Interviewer: The target is a PepSY domain-containing protein from Alphaproteobacteria: MRNVLIAAAALGLLATPTMVQAQDPVTEEQAISIAERHGMVRLKDVDREDYGWEVEGWTADGREIEVEINHDGTVREIDIDDD

The starting antibody Fv, numbered sequentially along each chain, is: VH: EVQLVESGGGLVQPGGSLRLSCAASGFTFSYSITHWVRQAPGKGLEWVASIAHLSRRAYYADSVKGRFTISADTSKNTAYLQMNSLRAEDTAVYYCARPGDPRTDPGGALEYWGQGTLVTVSS VL: DIQMTQSPSSLSASVGDRVTITCRASQSIDDDLAWYQQKPGKAPKLLIYSADNLQSGVPSRFSGSRSGTDFTLTISSLQPEDFATYYCQQYFSLPYTFGQGTKVEIK

Co-folded model of the target and the binder:
């Protein structure tokens, strides 16, 4: 455990739960939402990986999209197949 | 039990506005997309708009862009279609529809439909 | 946009007949095609998804098939409750588009 981060968050800063994101891995729903923001309109599959999540689906124009998302919510890779 | 219920249809004059609602119940997840599909009297089906619930990204048919706005309130499990600058050709039964659980069927075919709400645009 | 050309526009058939309805996509849509049944005053009902997968609760007399961009809905032995209008729909890309519909009437 790390304790120093909490000392600055003393009390009434619970209104900024972004520190919770730094401690908690991204959830499946959050990973899907991230993929949607990158253009996915149809979900094909979502897999838990050691690094985080792999979300696969399709874009609005029917291309396959794969989004790899780290546990901290940053995008590791986006692959959109041209056809 | 999964249900979709539309409301907000009615009679309106050209240039008027209506807001349709699509209330969903029985879904166990919020990662879905809601579509509005309309059917003019005696005609076929036409996709109108879609909203991805998690990201709130919206998509529109060319025939309604700039006049219709789709939105979602995930806390109420409800999608809305705000229809402005209505025209006679917008007269139709409006359905909301959703795909089933994408984990069991990634196809996205529209498994769930509401009963439809009639919008009549007439002088 | 992807156009879905459905044929025939209507047909008359007797109970027990084999009915075939076709739908052609103007470009490749992979298997991203659904078939719906609609009765007057009711919402569409999903019959077939992904071109050939039978939706849960739909009788096995319904089947779908694909050859390239040509898709077929088959009713192997028509029943009284099957008199309705049938639509194909592509969900490969937006805008999603429907065929014009096929009305199946009693002969």
């Amino acid at each position: 455990m790390r304790n120093v981060l909490i000392a600055a968050a003393a009390l009434g800063l619970l209104a900024t739960p972004t520190m919770v994101q730094a401690q908690d891995p991204v959830t499946e729903e959050q990973a899907i939402s991230i993929a949607e923001r990158h253009g996915m309109v149809r979900l094909k599959d979502v897999d838990r990986e050691d690094y985080g999540w792999e979300v696969e689906g399709w874009t609005a124009d029917g291309r396959e999209i794969e989004v790899e998302i780290n546990h901290d919510g940053t995008v590791r890779e986006i692959d959109i197949d041209d056809d | 039990e999964v249900q979709l219920v539309e409301s907000g249809g009615g009679l309106v004059q050209p240039g008027g506005s209506l807001r349709l609602s699509c209330a969903a119940s029985g879904f166990t997840f919020s990662y879905s997309i809601t579509h509005w599909v309309r059917q003019a009297p005696g005609k076929g089906l036409e996709w109108v708009a879609s909203i991805a619930h998690l990201s709130r990204r919206a998509y529109y048919a060319d025939s309604v862009k700039g006049r219709f706005t789709i939105s979602a309130d995930t806390s109420k499990n409800t999608a809305y279609l705000q229809m402005n600058s209505l025209r006679a050709e917008d007269t139709a039964v409006y359905y909301c529809a959703r795909p089933g659980d994408p984990r069991t069927d990634p196809g996205g075919a529209l498994e769930y439909w509401g009963q439809g709400t009639l919008v009549t645009v007439s002088s | 946009d992807i156009q879905m050309t459905q044929s025939p526009s209507s047909l008359s058939a007797s109970v027990g007949d084999r009915v075939t309805i076709t739908c052609r996509a103007s470009q490749s849509i992979d298997d991203d095609l659904a078939w719906y049944q609609q009765k007057p005053g009711k919402a569409p009902k999903l019959l077939i998804y992904s071109a050939d997968n039978l939706q849960s609760g739909v009788p096995s007399r319904f089947s779908g098939s694909r050859s390239g961009t040509d898709f077929t809905l088959t009713i192997s032995s028509l029943q009284p409750e099957d008199f309705a209008t049938y639509y194909c729909q592509q969900y490969f890309s937006l805008p999603y588009t429907f065929g014009q519909g096929t009305k199946v009437e009693i002969k």

Designer: Every structure and binding change here is computed by a model, not measured.

Interviewer: Is the first candidate, VH p.Phe29Pro, p.Ala52Leu and p.Arg57Asn, predicted to raise binding?

Designer: It is, greatly, and it becomes the current lead. In CDR-H2, Ala52 only grazes target Glu36, whereas the longer leucine rests against both Glu36 and Val41, plausibly filling a gap. Asn57 hydrogen-bonds to the backbone of target Glu36, where arginine reached that of Arg37. Position 29 makes no stable contact either way, and VH Tyr31 loses its packing on target Ile32. No single replacement can take the credit.

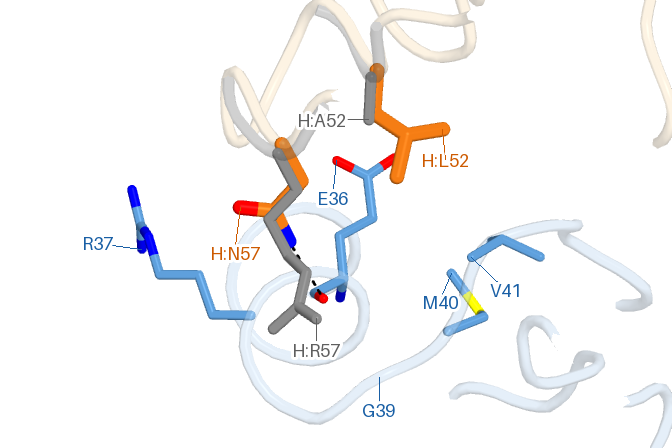
VH p.Arg57Asn and p.Ala52Leu near target Glu36, Arg37 and Val41, with old side chains gray, new ones orange and target residues blue. Here and below, any dashes link polar atoms that lie close in one sampled model; the discussion ignores those that don't recur across predictions.

Interviewer: What is the predicted consequence of VH p.Tyr31His, p.Ile33Val and p.Asn57Val?

Designer: Sharply reduced binding, with no reliable pose. In the lead, Tyr31 brushes target Glu28 and Leu43, and Ile33 brushes Val41. Both become smaller, and valine cannot form asparagine's side-chain hydrogen bonds, but the cause is unresolved.

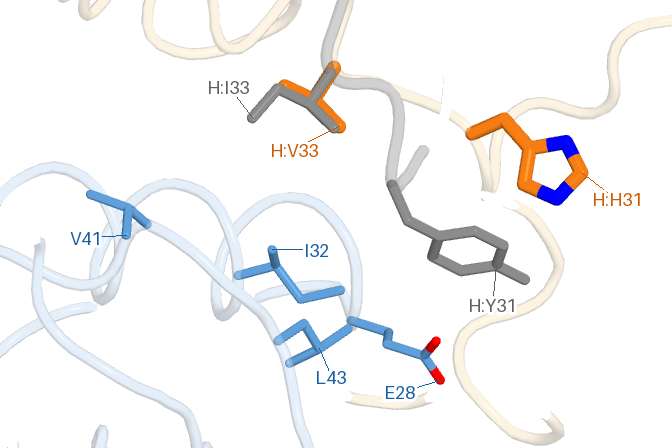
VH p.Tyr31His and p.Ile33Val overlaid on the lead's pose, near target Glu28, Ile32, Val41 and Leu43.

Interviewer: Is VH p.Tyr31His with p.Asn57Val and p.Pro99Glu an upgrade?

Designer: No, a large predicted downgrade, again without a trustworthy pose. Pro99, in CDR-H3, has no stable contact to lose. Suspicion falls on the pair shared with the previous candidate, at least on this lead.

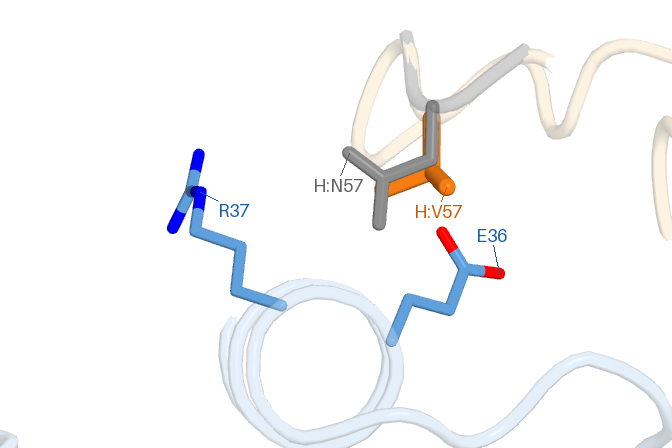
VH p.Asn57Val overlaid on the lead's pose, near target Glu36 and Arg37.

Interviewer: Is binding lost with VH p.Ser55Lys and VL p.Asp32Glu?

Designer: Yes, predicted binding declines steeply, and the pose is uncertain. Ser55 nestles against target Glu36, hydrogen-bonding through backbone and side chain, so lysine may be too bulky despite its complementary charge. VL Asp32 forms a salt bridge with target Arg42, which the longer glutamate might misalign.

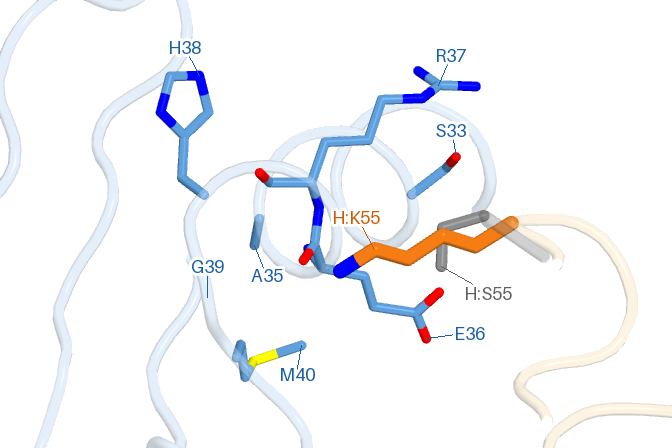
VH p.Ser55Lys overlaid on the lead's pose, near target Ser33, Glu36 and Arg37.

Interviewer: Do VH p.Tyr31Phe, p.Ser55Asp and p.Asn57Ser raise binding?

Designer: They don't; the model lowers it heavily and finds no dependable pose. Aspartate would put a negative charge beside target Glu36, serine may fall short of the backbone that Asn57 reaches, and phenylalanine lacks tyrosine's hydroxyl. Any could contribute.

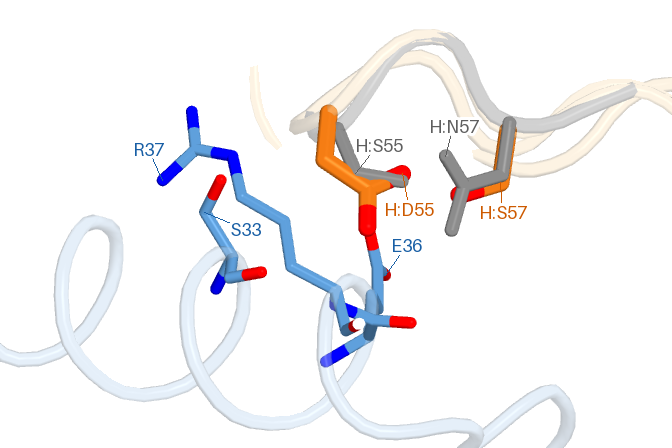
VH p.Ser55Asp and p.Asn57Ser overlaid on the lead's pose, near target Ser33, Glu36 and Arg37.

Interviewer: Summarise the effect of VH p.Leu52Val with VL p.Ser93Lys.

Designer: Much weaker predicted binding, with no convincing placement. Valine may be too short to span target Glu36 and Val41 as leucine does. VL Ser93 lies against target Asp61, where lysine offers a suitable charge but needs more room.

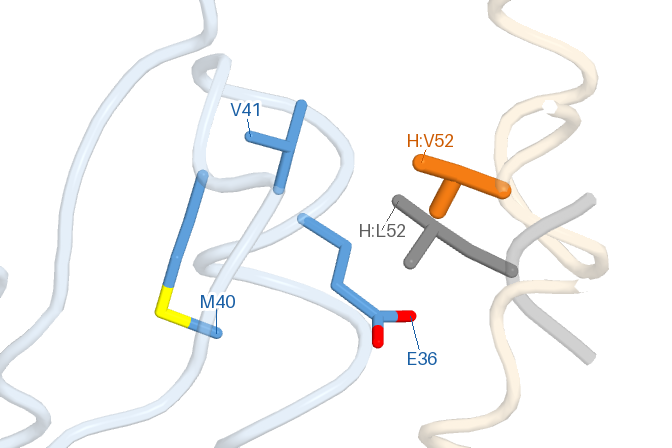
VH p.Leu52Val near target Glu36, Met40 and Val41.

Interviewer: Are VH p.Arg56Gly and p.Pro106Ser an upgrade?

Designer: Yes, a predicted upgrade, and both carry forward. Neither position holds a stable contact before or after, though VL Tyr91 gains a backbone hydrogen bond to target Arg42. Perhaps glycine and serine let their loops settle differently; local contacts don't explain it.

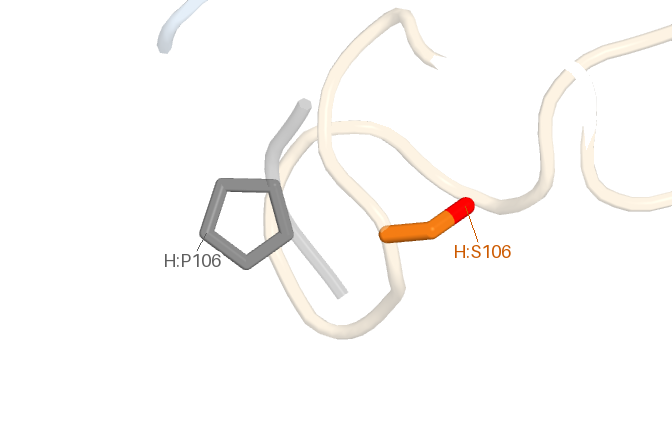
VH p.Pro106Ser, with the old binder overlaid on the new pose and no target residue close enough to draw.

Interviewer: Is binding lost with VH p.Ser32Pro and p.Pro99Glu?

Designer: No, the model has it gaining, and this becomes the current lead. Glu99 just reaches target Arg42, which proline did not, and their opposite charges may help. Position 32 stays off the target, though proline could stiffen CDR-H1. Evidently p.Pro99Glu can be tolerated, despite its part in the third candidate.

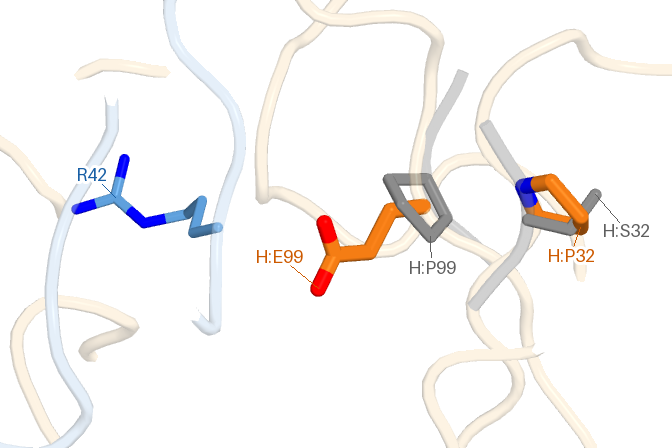
VH p.Pro99Glu and p.Ser32Pro, shown with target Arg42.

Interviewer: Do VH p.Tyr31His and p.Thr104Ser raise binding?

Designer: They don't; predicted binding is flat, so the lead stays. By now Tyr31 packs against target Ile32, Arg42 and Leu43 and hydrogen-bonds to the backbone of Val41 and Leu43. Histidine, also a polar ring, keeps the packing and the Leu43 bond while trading the Val41 bond for one to Glu36. Position 104 makes no lasting contact with either side chain.

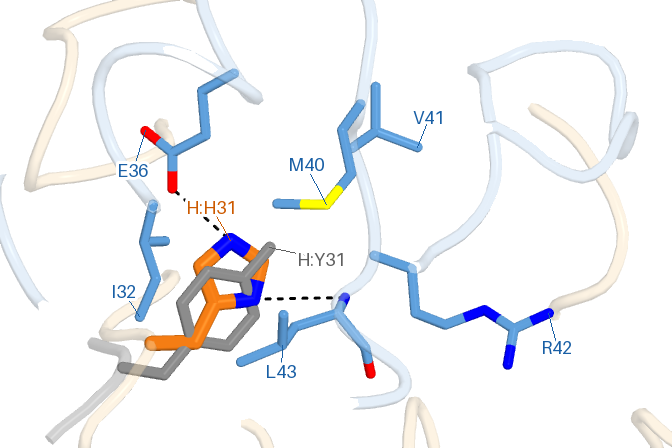
VH p.Tyr31His among target Ile32, Glu36, Val41, Arg42 and Leu43.

Interviewer: What follows from VH p.Leu54Tyr, p.Ser55Asn and p.Tyr59Lys?

Designer: Greatly reduced binding is predicted, with no reliable pose. Leu54 lies along the target helix at Glu29, Ile32 and Ser33, with a backbone hydrogen bond to Ser33. Larger residues there and at 55 may crowd the helix, while Lys59 removes the ring covering target Val41.

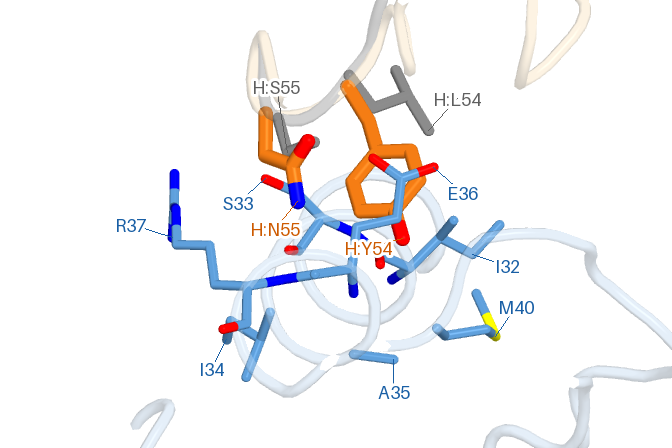
VH p.Leu54Tyr and p.Ser55Asn overlaid on the lead's pose, near target Ile32, Ser33 and Glu36.

Interviewer: Is VH p.Tyr31His with p.Asn57Val an upgrade on the current lead?

Designer: No, more of a sidegrade in the model, and it isn't kept. His31 behaves as in the ninth candidate. Val57 exchanges the bond to target Glu36's backbone for packing on Arg37, while VH Ser55 picks up target Ser33 and VL Leu94 picks up Val41. This pair appeared in two earlier collapses, so its effect seems to depend on the surrounding sequence.

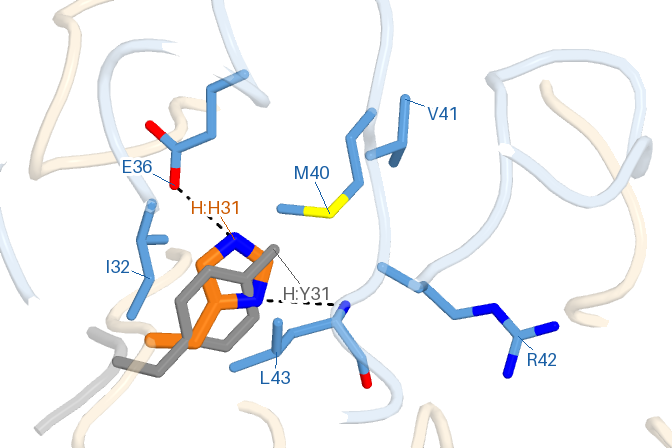
VH p.Tyr31His near target Ile32, Glu36, Arg42 and Leu43.

Interviewer: Is binding lost with VH p.Tyr59Ile and p.Arg103Met plus VL p.Tyr96Thr?

Designer: Yes, predicted binding plunges, and no pose is convincing. Arg103 forms a salt bridge with target Glu28 and leans on Val46; neutral methionine cannot keep that bridge. The rings that cover target Val41 from VH 59 and graze Arg42 from VL 96 also go, so blame can't be assigned.

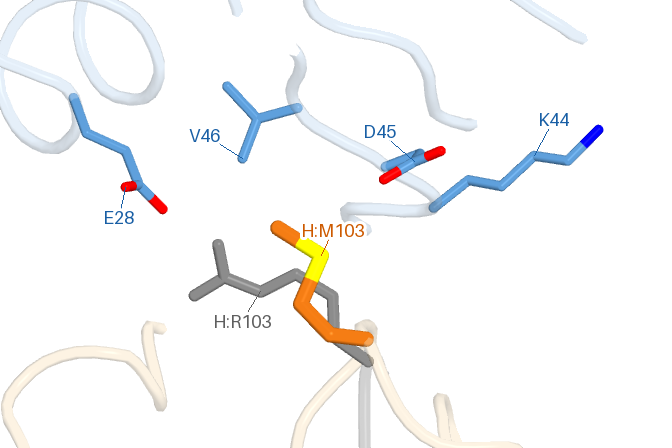
VH p.Arg103Met near target Glu28, Lys44, Asp45 and Val46.

Interviewer: Do VH p.Ser30Gly and p.Ser55Gly with VL p.Tyr91Arg raise binding?

Designer: They don't; computed binding is level, and the lead is unchanged. Gly55 keeps only the backbone hydrogen bond to target Glu36, suggesting that smallness matters more here than the hydroxyl. Gly30 gains a backbone bond to target Glu29, which serine only brushed. VL Arg91 swaps packing on target Arg42 for a backbone bond, and VH Arg103 adds contact with Leu43. Gains and losses may cancel.

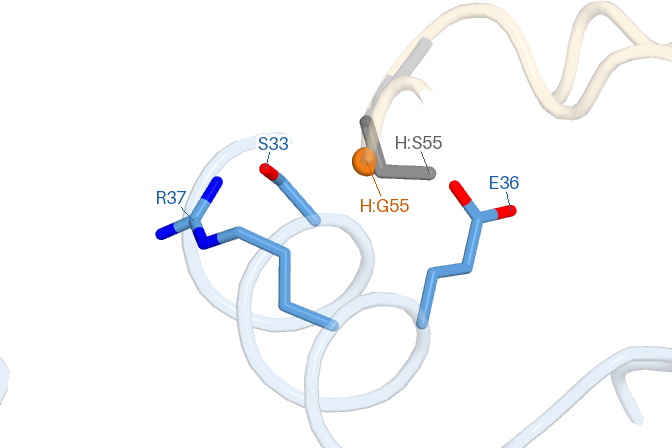
VH p.Ser55Gly near target Ser33, Glu36 and Arg37.

Interviewer: Summarise the consequence of VH p.Tyr31His with VL p.Asp52Ser.

Designer: Essentially unaltered predicted binding, so neither is kept. Histidine again stands in for tyrosine, this time also touching target Met40. VL position 52, in CDR-L2, has no steady contact before or after.

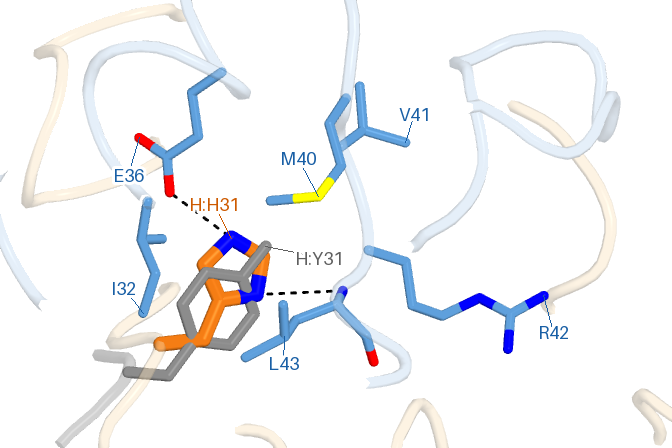
VH p.Tyr31His among target Ile32, Glu36, Met40, Arg42 and Leu43.

Interviewer: Is VH p.Ser30Lys and p.Leu52Ile with VL p.Tyr96Val an upgrade?

Designer: No, a severe predicted downgrade, without a dependable pose. Isoleucine, like valine earlier, branches close to the backbone and may fit target Glu36 and Val41 poorly. But VL Tyr96, beside target Arg42, is also removed in a second failing candidate, and lysine adds bulk where Ser30 skims target Glu29.

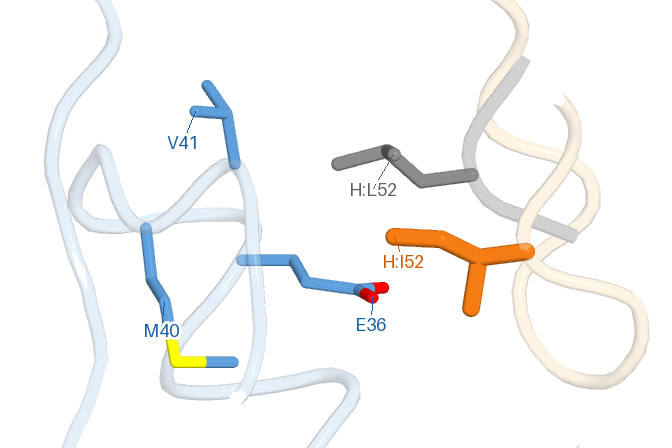
VH p.Leu52Ile near target Glu36, Met40 and Val41.

Interviewer: Is binding lost with VH p.Tyr31Lys and p.Asn57Lys?

Designer: Yes, it declines in the prediction. Lys57 preserves the bond to target Glu36's backbone, but Lys31 holds none of tyrosine's contacts, and VL Leu94 loses its packing on target Ala60. The missing ring is the likelier cause.

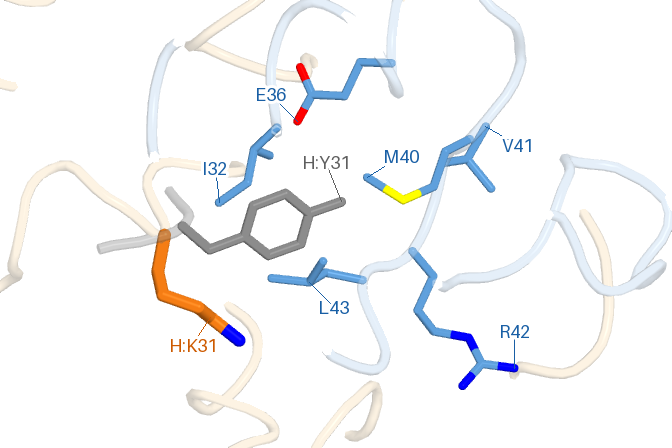
VH p.Tyr31Lys near target Ile32, Val41, Arg42 and Leu43.

Interviewer: Do VH p.Tyr31Met, p.Ile33Leu and p.Asn57Leu raise binding?

Designer: They don't; predicted binding falls far. Met31 makes no stable contact, so hydrophobicity alone seems insufficient there. Leu33 grazes target Val41 as isoleucine did, and Leu57 loses the hydrogen bond, merely skimming target Glu36 and Arg37. New packing of VH Pro29 on target Glu29 and VH Pro102 on Lys44 doesn't compensate.

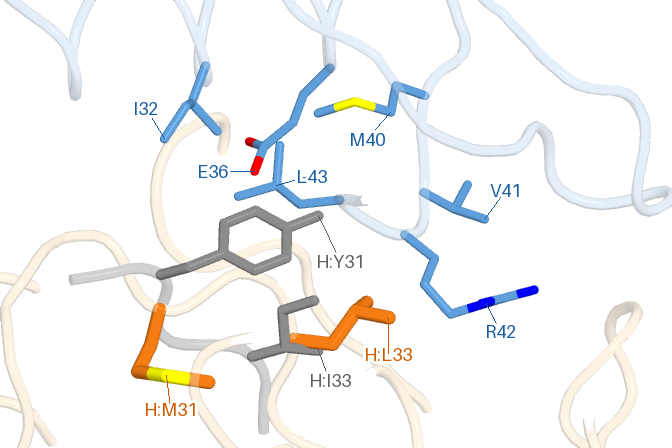
VH p.Tyr31Met and p.Ile33Leu near target Ile32, Val41, Arg42 and Leu43.

Interviewer: Which design is best overall?

Designer: The eighth candidate, carrying VH p.Phe29Pro, p.Ser32Pro, p.Ala52Leu, p.Arg56Gly, p.Arg57Asn, p.Pro99Glu and p.Pro106Ser. It has a confidently modelled interface and is predicted to bind far better than the start.

Its sequence is: VH: EVQLVESGGGLVQPGGSLRLSCAASGFTPSYPITHWVRQAPGKGLEWVASILHLSGNAYYADSVKGRFTISADTSKNTAYLQMNSLRAEDTAVYYCAREGDPRTDSGGALEYWGQGTLVTVSS VL: DIQMTQSPSSLSASVGDRVTITCRASQSIDDDLAWYQQKPGKAPKLLIYSADNLQSGVPSRFSGSRSGTDFTLTISSLQPEDFATYYCQQYFSLPYTFGQGTKVEIK

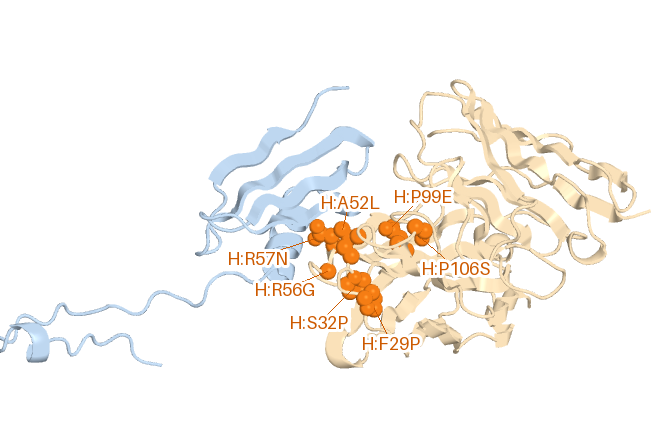
The final complex, with the target pale blue, the binder pale orange and side chains differing from the start as orange spheres.

Interviewer: What does this target want from a binder?

Designer: The predictions favor a hydrogen-bonding ring at VH 31, tyrosine or, in the final background, histidine, against target Ile32, Arg42 and Leu43. Along the target helix and Val41, they favor VH Leu52, Leu54 and Tyr59, with a small residue at 55 beside Glu36. VH 57 is more permissive, though asparagine serves well.

The favored design pairs VH Arg103 with target Glu28 and VL Asp32 with target Arg42. VH Pro102 rests on target Leu43, VL Tyr91 on Arg42, and VL Phe92, Ser93 and Leu94 on the target's Ala60 to Gly62 loop.

The predictions argue against flexible chains at VH 31, valine or isoleucine at VH 52, bulk or charge at VH 55, and removing VH Arg103, VH Tyr59 or VL Tyr96. Each warning comes from combined replacements, so it remains an inference.